Side-chain choices for a nanobody against a bacterial ester cyclase

The target is a bacterial ester cyclase with this sequence: MSVEENIKTVKKFYRLIEENKYDEVKNLCHPDFKFYSQVDTPLNSEQFIVQEKGHMDAFPGFTMRIHEIFARDDKVACYLIFEGVQTREFLGHPASGRKVRFSLMFMITLKDGKYIEKRAHYNTADILRLILPSNSGHAAK

The site combines helical residues, including Q51, H55, T124, A125, L128 and R129, with loops, one of which carries E89, L91, G92, H93 and P94.

The binder is a nanobody that starts as: QLQLVESGGGLVQAGGSMRLSCAASRNLINYVTGWHRQAPGKQRELVAKIYLDVIYYADSVKGRFTISRDNTKNTVYLQMNSLKVEDTAVYYCAAVHVQLHPKYWGQGTQVTVSS

Co-folded model of the target and the binder:
């Protein structure tokens, strides 16, 4: 697939996530799809969809917009901005009503017009700080 | 499966101190961990949680309770000072994997504060 077609596929992928169309997102995943965050224990497509939906469901009405996107050969790198309000439980923390805005970096490998690998980098501790009261969120020394 | 085992509960007089421990069956580096409590006839409530350098306390315990974690021992602690009768509850250790979703619970340890 061309670089241009790969970029279109990645744009479609994030549009579908924002639209809560996870069956269609799963259909963009290659059967051998692996998702990696900051560790080398990958998720398959079923586990990845459970993870994504579970996280996004804490922020109904969220937006996830591509700020920058680059492609070369079979790879697409993108920089996204997530915005949402936490109205449901997130990682054991009850709904806070707080707005979050943070960036994510993804590197995606495509094969035959489908996601075969996605690597995601973001800071979970920073996201948790956004939903906590301003005078908490740091360990005492 | 991650297993969590609480210890350190018991009977204590109001104004006293107690330290709870939660031993995990494996490394906790990728887990948000914490303590919940359930008093008789009430819903389970979050008391404190810790992930890396991020710590949260419920308003009812802030300044009296301290959560900490020793990753070399796979153990989470709750130091409870200036205990009140209203702190009487079963205290549960909890862990949530930051990437995967199952929430793990210990079996609980009873804390009873008498006046």
């Amino acid at each position: 697939m061309s670089v241009e077609e790969n970029i279109k596929t990645v744009k479609k992928f994030y549009r579908l996530i924002e639209e809560n169309k996870y069956d269609e997102v799963k259909n963009l995943c290659h059967p051998d799809f692996k998702f990696y965050s900051q560790v080398d224990t990958p998720l398959n497509s079923e586990q990845f969809i459970v993870q994504e939906k579970g996280h996004m469901d804490a922020f109904p009405g969220f937006t996830m917009r591509i700020h920058e996107i680059f492609a070369r050969d079979d790879k697409v790198a993108c920089y996204l901005i997530f915005e949402g309000v936490q109205t449901r439980e997130f990682l054991g923390h009850p709904a806070s009503g707080r707005k979050v805005r943070f960036s994510l970096m993804f590197m995606i490998t495509l094969k035959d017009g489908k996601y075969i690998e996605k690597r995601a980098h973001y800071n979970t501790a920073d996201i948790l700080r956004l939903i906590l009261p301003s005078n908490s969120g740091h360990a005492a020394k | 499966q991650l297993q969590l085992v609480e210890s350190g509960g018991g009977l204590v007089q109001a104004g006293g101190s107690m330290r709870l421990s939660c031993a995990a069956s494996r490394n906790l580096i990728n887990y948000v961990t914490g303590w919940h409590r359930q008093a008789p006839g009430k819903q389970r409530e979050l008391v404190a949680k810790i992930y890396l350098d991020v710590i949260y306390y419920a308003d009812s315990v802030k300044g009296r309770f301290t959560i900490s974690r020793d990753n070399t021992k796979n153990t989470v602690y709750l130091q409870m000072n200036s205990l009140k009768v209203e702190d009487t509850a079963v205290y549960y250790c909890a862990a949530v994997h930051v990437q995967l979703h199952p929430k793990y619970w210990g079996q609980g340890t009873q804390v009873t504060v008498s006046s």

Numbering runs sequentially along each chain and follows no antibody scheme. All structures and effects on binding are computed, not measured. Each mutant is made from the current lead, initially the starting design, and substitutions always belong to the binder.

What happens when Y56I in CDR2 is combined with Q99Y in CDR3? The mutant ranks far worse. In the lead, Y56 rests against target H93, L132 and P133, and Q99 against target L43 and Q51. The mutant cannot be placed reliably on the target, so its contacts are unknown and neither substitution can be singled out.

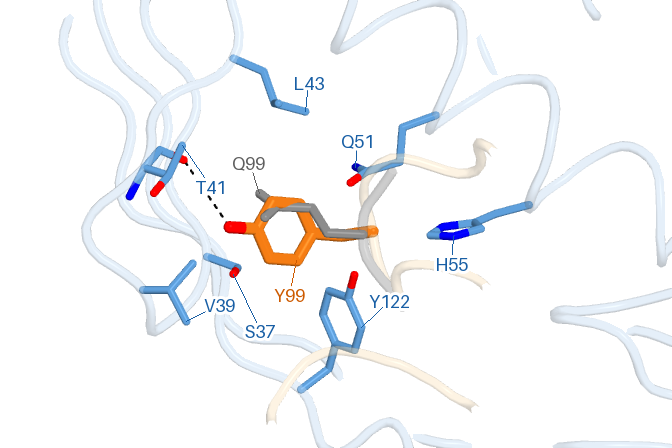
Q99Y is shown near target L43, Q51 and H55, with the old side chain gray, the new one orange and target residues blue. Throughout, dashed lines are the polar contacts of just the one model drawn; the discussion ignores those that don't recur across predictions.

How do Y56T and Q99I fare at the same positions? Predicted affinity decreases sharply, again without a trustworthy model of the complex. Both pairs remove the ring that lies against target H93 and L132, which suggests that it matters, although position 99 changes too.

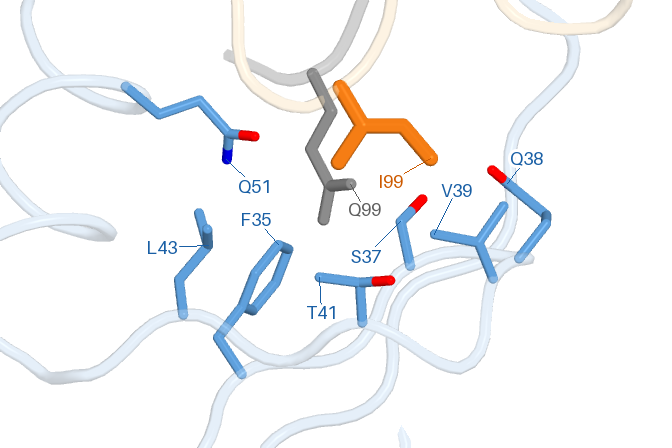
Q99I is shown with target S37, L43 and Q51.

What does K103R in CDR3 do? It is predicted to be neutral. Lysine and arginine both form a salt bridge with target E89, so either positive group seems to serve. New contacts from binder I55 to target H138 and from binder L100 to target Q47 bring no clear advantage, and the starting design stays the lead.

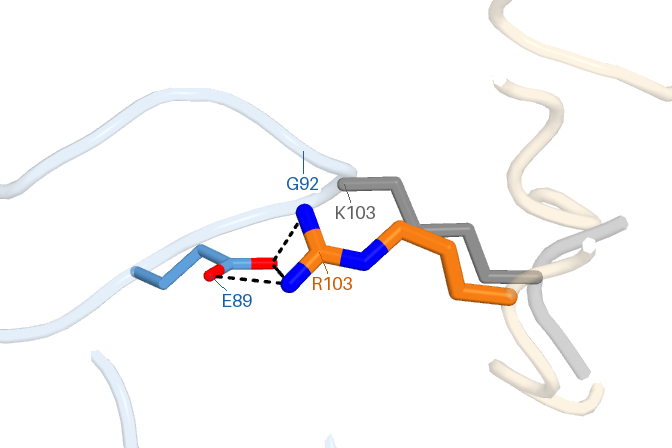
K103R is shown with target E89 and G92.

What about K49L in CDR2? This mutant outperforms the starting design in silico and becomes the current lead. Lysine both touches target H93 and hydrogen-bonds to it. Leucine keeps only the packing, while binder V32 gains contact with target L91. A plausible reading is that a compact nonpolar side chain suits this loop, since a hydrogen bond may not repay the cost of taking a charge out of water.

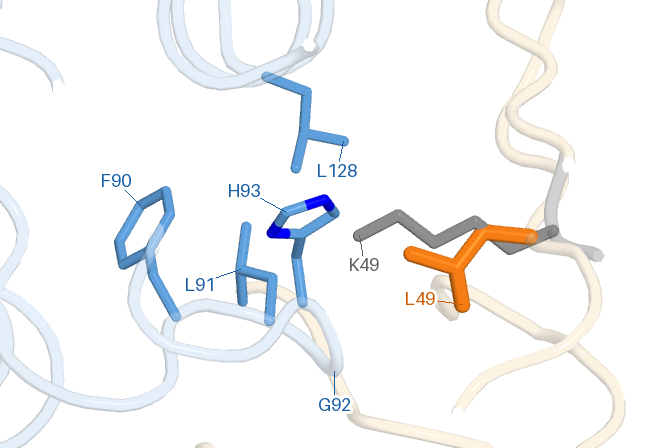
K49L is shown with target L91, G92 and H93.

How does CDR2 respond to V54Y? The substitution is predicted to weaken binding and is dropped. Valine sits against target A125 and R129, whereas tyrosine reaches L128, R129 and L132. Binder L49 and L52 pick up contacts, but V32 loses target L91. The ring may shift the nanobody's seating, and touching more residues need not mean fitting better.

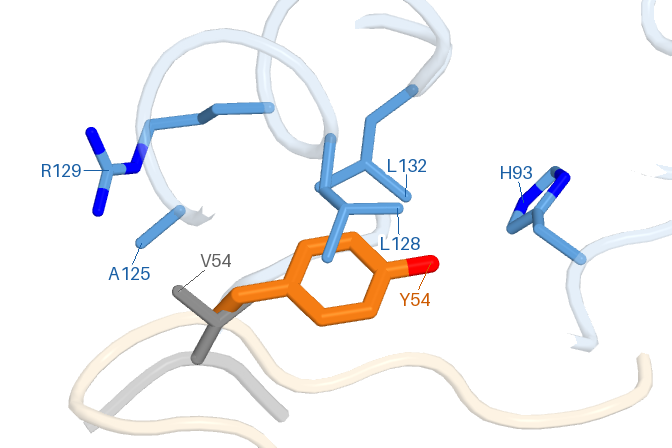
V54Y is shown with target A125, L128, R129 and L132.

Does N30L in CDR1 change the ranking? It ranks about the same and is not kept. A hydrogen bond to target D40 gives way to packing against that residue, so the bond appears dispensable.

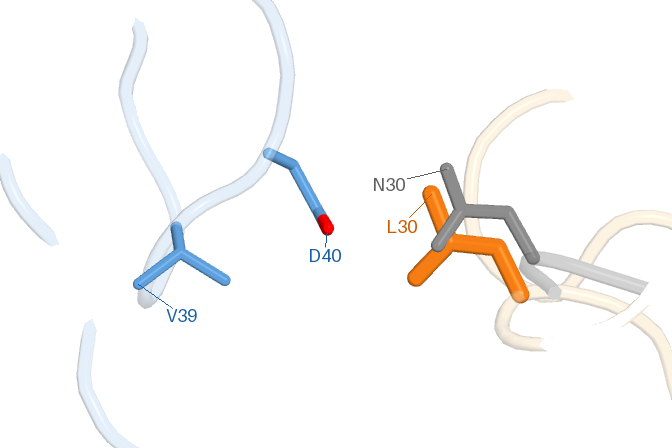
N30L is shown with target V39 and D40.

What follows from pairing Y51Q with Y56H in CDR2? The pair underperforms in silico, and the lead stands. Binder Y51 covers target T124, A125 and L128, but glutamine retains only L128. Histidine at 56 keeps target H93 and L132 while losing P133, and binder V32 leaves target L91. Reduced coverage at either position could be responsible.

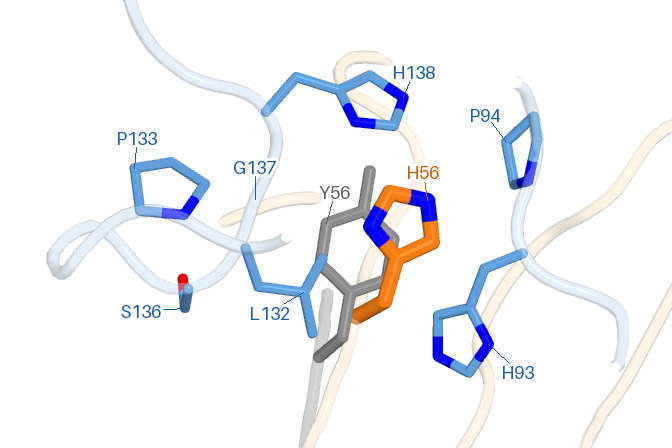
Y56H is shown with target H93, L132 and P133.

Where do L49K and Q99E take the design? Predicted affinity decreases, so neither is adopted. The restored lysine only grazes the target loop from F90 to H93, and binder V32 loses target L91. In the current lead, Q99 touches target D40 and Q51 and hydrogen-bonds to the latter. Glutamate bonds to target S37 and Q51 and touches V39. Reversing K49L could account for the decline, leaving glutamate's own effect uncertain.

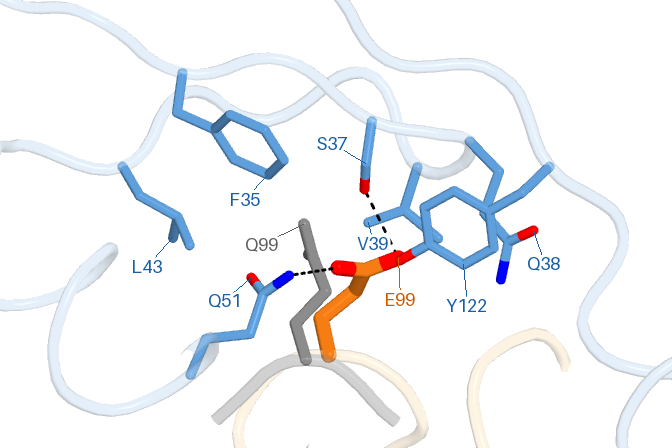
Q99E is shown with target S37, V39 and Q51.

What is the effect of V54I, which adds a single carbon? It is predicted to be deleterious, and valine stays. Both side chains meet target A125 and R129, so the contacts do not explain the difference. Taken with V54Y, the result suggests little room for anything larger than valine.

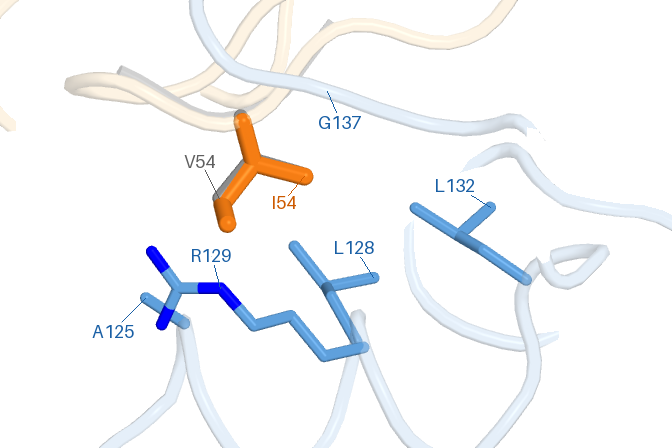
V54I is shown with target A125, L128 and R129.

And if L49K comes with Q99P? The mutant ranks far worse and is set aside. Lysine regains its hydrogen bond to target H93. Proline still touches target Q51 but loses glutamine's hydrogen bond to it and the contact with D40. Binder V32 parts from target L91, and the backbone of binder V98 loses its hydrogen bond to target H55. Proline restricts backbone geometry and may distort CDR3, adding to any cost of the lysine.

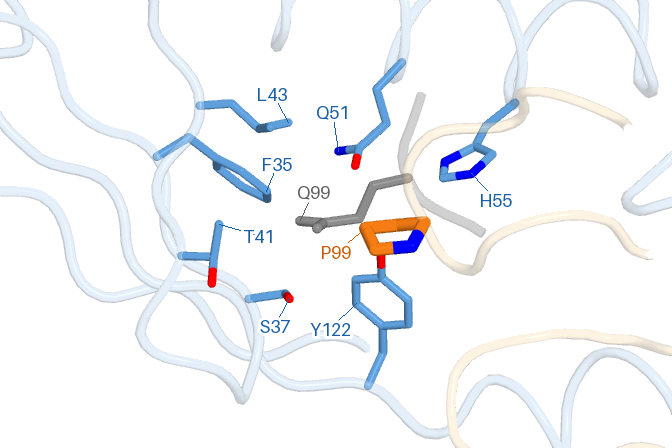
Q99P is shown with target L43, Q51 and H55.

How does V98N in CDR3 compare with the current lead? It underperforms in silico and is discarded. Valine lies against target T124 while its backbone bonds to target H55. Asparagine merely brushes these and target L91, and binder H101 loses contact with target Q51. A branched nonpolar side chain probably seats this stretch better than an amide does.

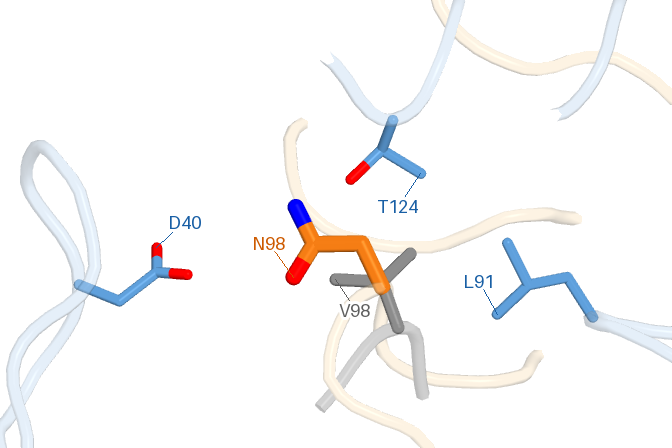
V98N is shown with target L91 and T124.

What do Y51H and L52W accomplish together in CDR2? Predicted affinity is essentially unchanged, and so is the lead. Histidine keeps target T124 and A125 and adds a hydrogen bond to T124, but gives up L128. Tryptophan settles against target A125, which leucine hardly reaches. Binder V98 gains target L91, while binder H101 loses its hydrogen bond to target H55. The gains and losses may cancel.

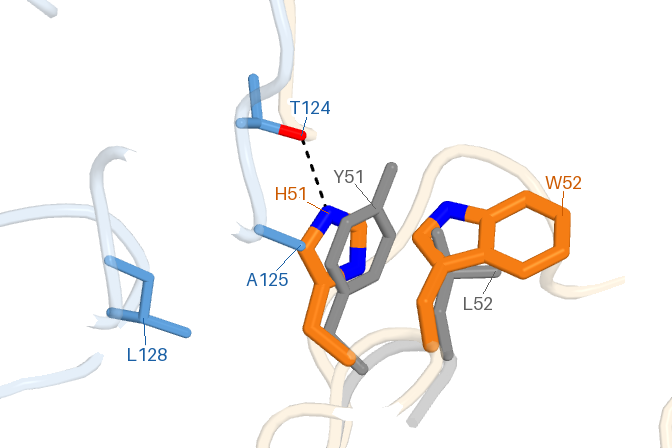
Y51H and L52W are shown with target T124, A125 and L128.

What happens with V32Y in CDR1 and L49F in CDR2? The pair is predicted to weaken binding greatly and is not retained. Tyrosine extends valine's contact with target L91 to G92 and L128, and phenylalanine meets target H93 as leucine does. Binder V98, however, loses target T124. Two large rings beside one loop may crowd the interface, though their separate effects are unknown.

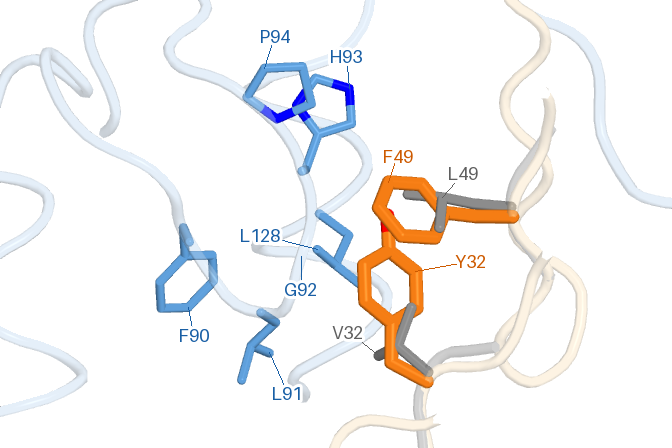
V32Y and L49F are shown with target L91, G92, H93 and L128.

How does CDR3 take V96I together with K103R? Predicted affinity increases, and this mutant becomes the current lead. Arginine preserves the salt bridge to target E89. Isoleucine only skims target L91 and G92, whereas valine packs against L91. Elsewhere, binder V32 moves from target L91 to H93, binder L49 and Y56 gain target G92 and P94 respectively, and binder V98 loses target T124. The nanobody seems to resettle along the loop. K103R alone is neutral in the starting design, which points toward V96I or the combination, but the backgrounds differ.

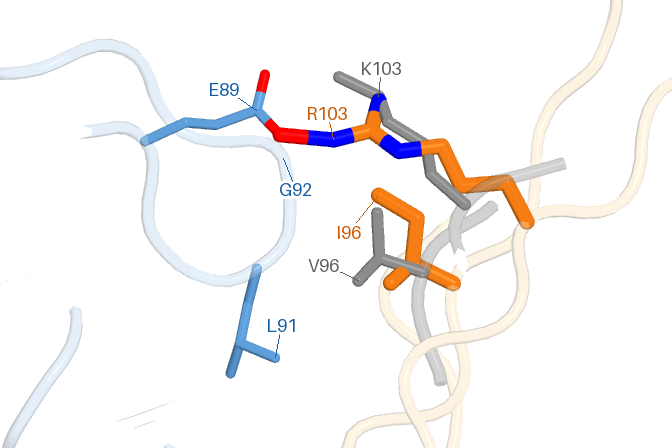
V96I and K103R are shown with target E89, L91 and G92.

What does Q99I do on its own? It is predicted to be neutral, so glutamine remains. In this lead, Q99 hydrogen-bonds to target S37 and touches Q51. Isoleucine simply leans on target S37, while binder I96 and V98 gain target L91 and T124 respectively. This tolerance suggests that Y56T is the costlier half of the earlier Y56T and Q99I pair, though the lead has since changed.

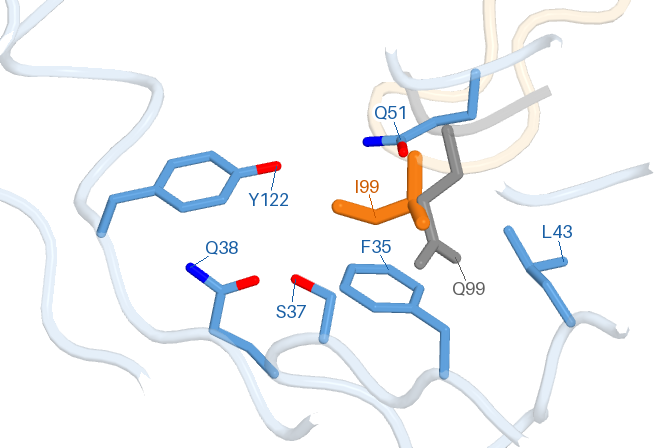
Q99I is shown with target S37, L43 and Q51.

What comes of I55Y and Y56W in CDR2? The mutant ranks level with the lead and does not replace it. Position 55 trades target A139 for G137, and tryptophan covers target H93, P94 and L132 just as tyrosine does. Binder D53 loses a backbone hydrogen bond to target A139, and binder V54 loses target L128. Another large aromatic ring seems acceptable at 56.

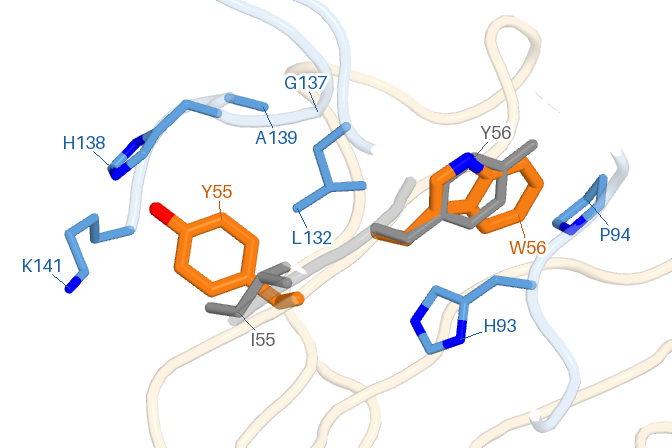
I55Y and Y56W are shown with target H93, P94, L132, G137 and A139.

What about L52Q in CDR2 with P102E in CDR3? The pair is predicted to be beneficial, and both enter the current lead. Like leucine, glutamine is only marginally in touch with target A125, and it also brushes N123. Neither residue at 102 holds a lasting target contact. Binder I96 and H101 gain target L91, and binder Q99 gains target L43 while losing its bond to S37. Binder V54 and L100 lose target L128 and L43 respectively. The contacts offer no clear explanation, though altered loop shape or a more water-compatible surface might contribute.

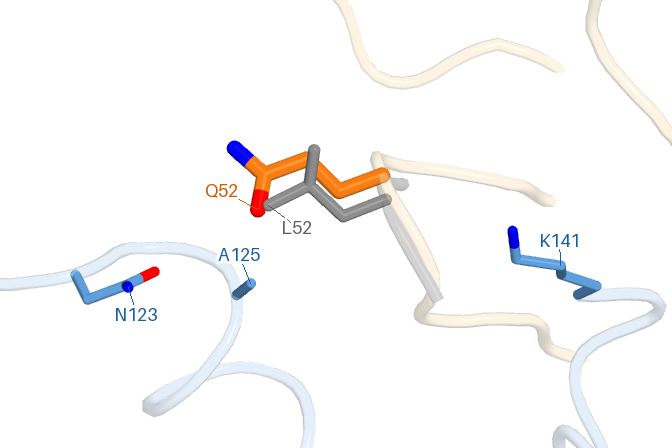
L52Q is shown with target N123, A125 and K141.

How do I96V and Q99F perform together? They are predicted to be strongly deleterious, and the lead holds. Valine keeps the contact with target L91, but phenylalanine moves to target S37 and V39, abandoning glutamine's contacts with L43 and Q51, hydrogen bond included. Binder L49 loses target G92, and binder Y56 slips from target P94 to P133. A bulky ring at 99 may displace the nanobody, although reversing V96I may also matter.

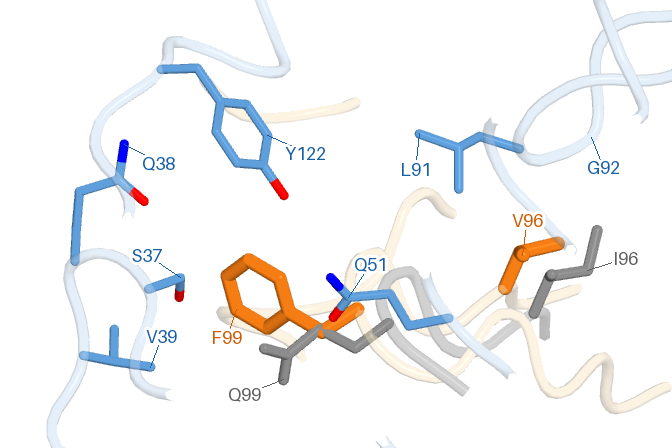
I96V and Q99F are shown with target S37, V39, Q51 and L91.

The best design overall carries K49L, L52Q, V96I, P102E and K103R. It ranks far better than the start, and its interface is modelled with confidence. Its sequence is: QLQLVESGGGLVQAGGSMRLSCAASRNLINYVTGWHRQAPGKQRELVALIYQDVIYYADSVKGRFTISRDNTKNTVYLQMNSLKVEDTAVYYCAAIHVQLHERYWGQGTQVTVSS

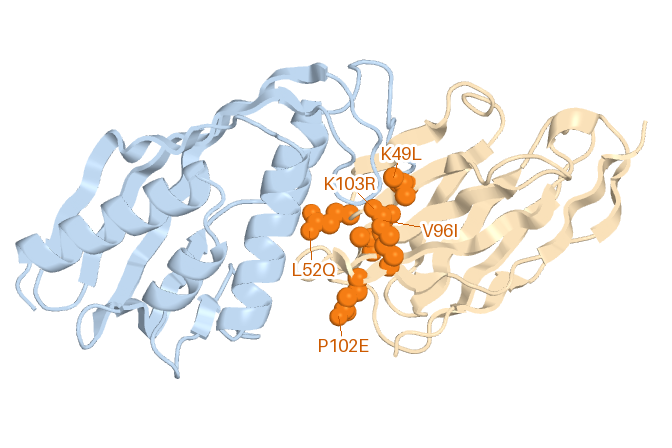
The final complex is shown with the target pale blue, the binder pale orange and the side chains that differ from the start as orange spheres.

What, then, does this target want from a binder? The predictions favor nonpolar coverage of the target loop from L91 to P94, supplied by binder V32, L49, I96 and V98 and a large aromatic residue at 56. Leucine over lysine at 49 is the only gain traced to a single substitution. A positive side chain at binder 103 pairs with target E89. Along the target helix from T124 to R129, the favored design has a ring at binder 51, a small valine at 54 and a salt bridge from binder D53 to target R129. Binder Q99 and H101 hydrogen-bond to target Q51 and H55 respectively, although isoleucine is tolerated at 99, and D53 and H101 are never varied. Polar residues at binder 52 and 102 are favored as a pair.

The predictions argue against enlarging binder V54 or placing asparagine at 98. With less certainty, because the evidence comes from paired substitutions, they also disfavor shrinking binder Y56, placing rings at both 32 and 49, and putting proline or an aromatic residue at 99.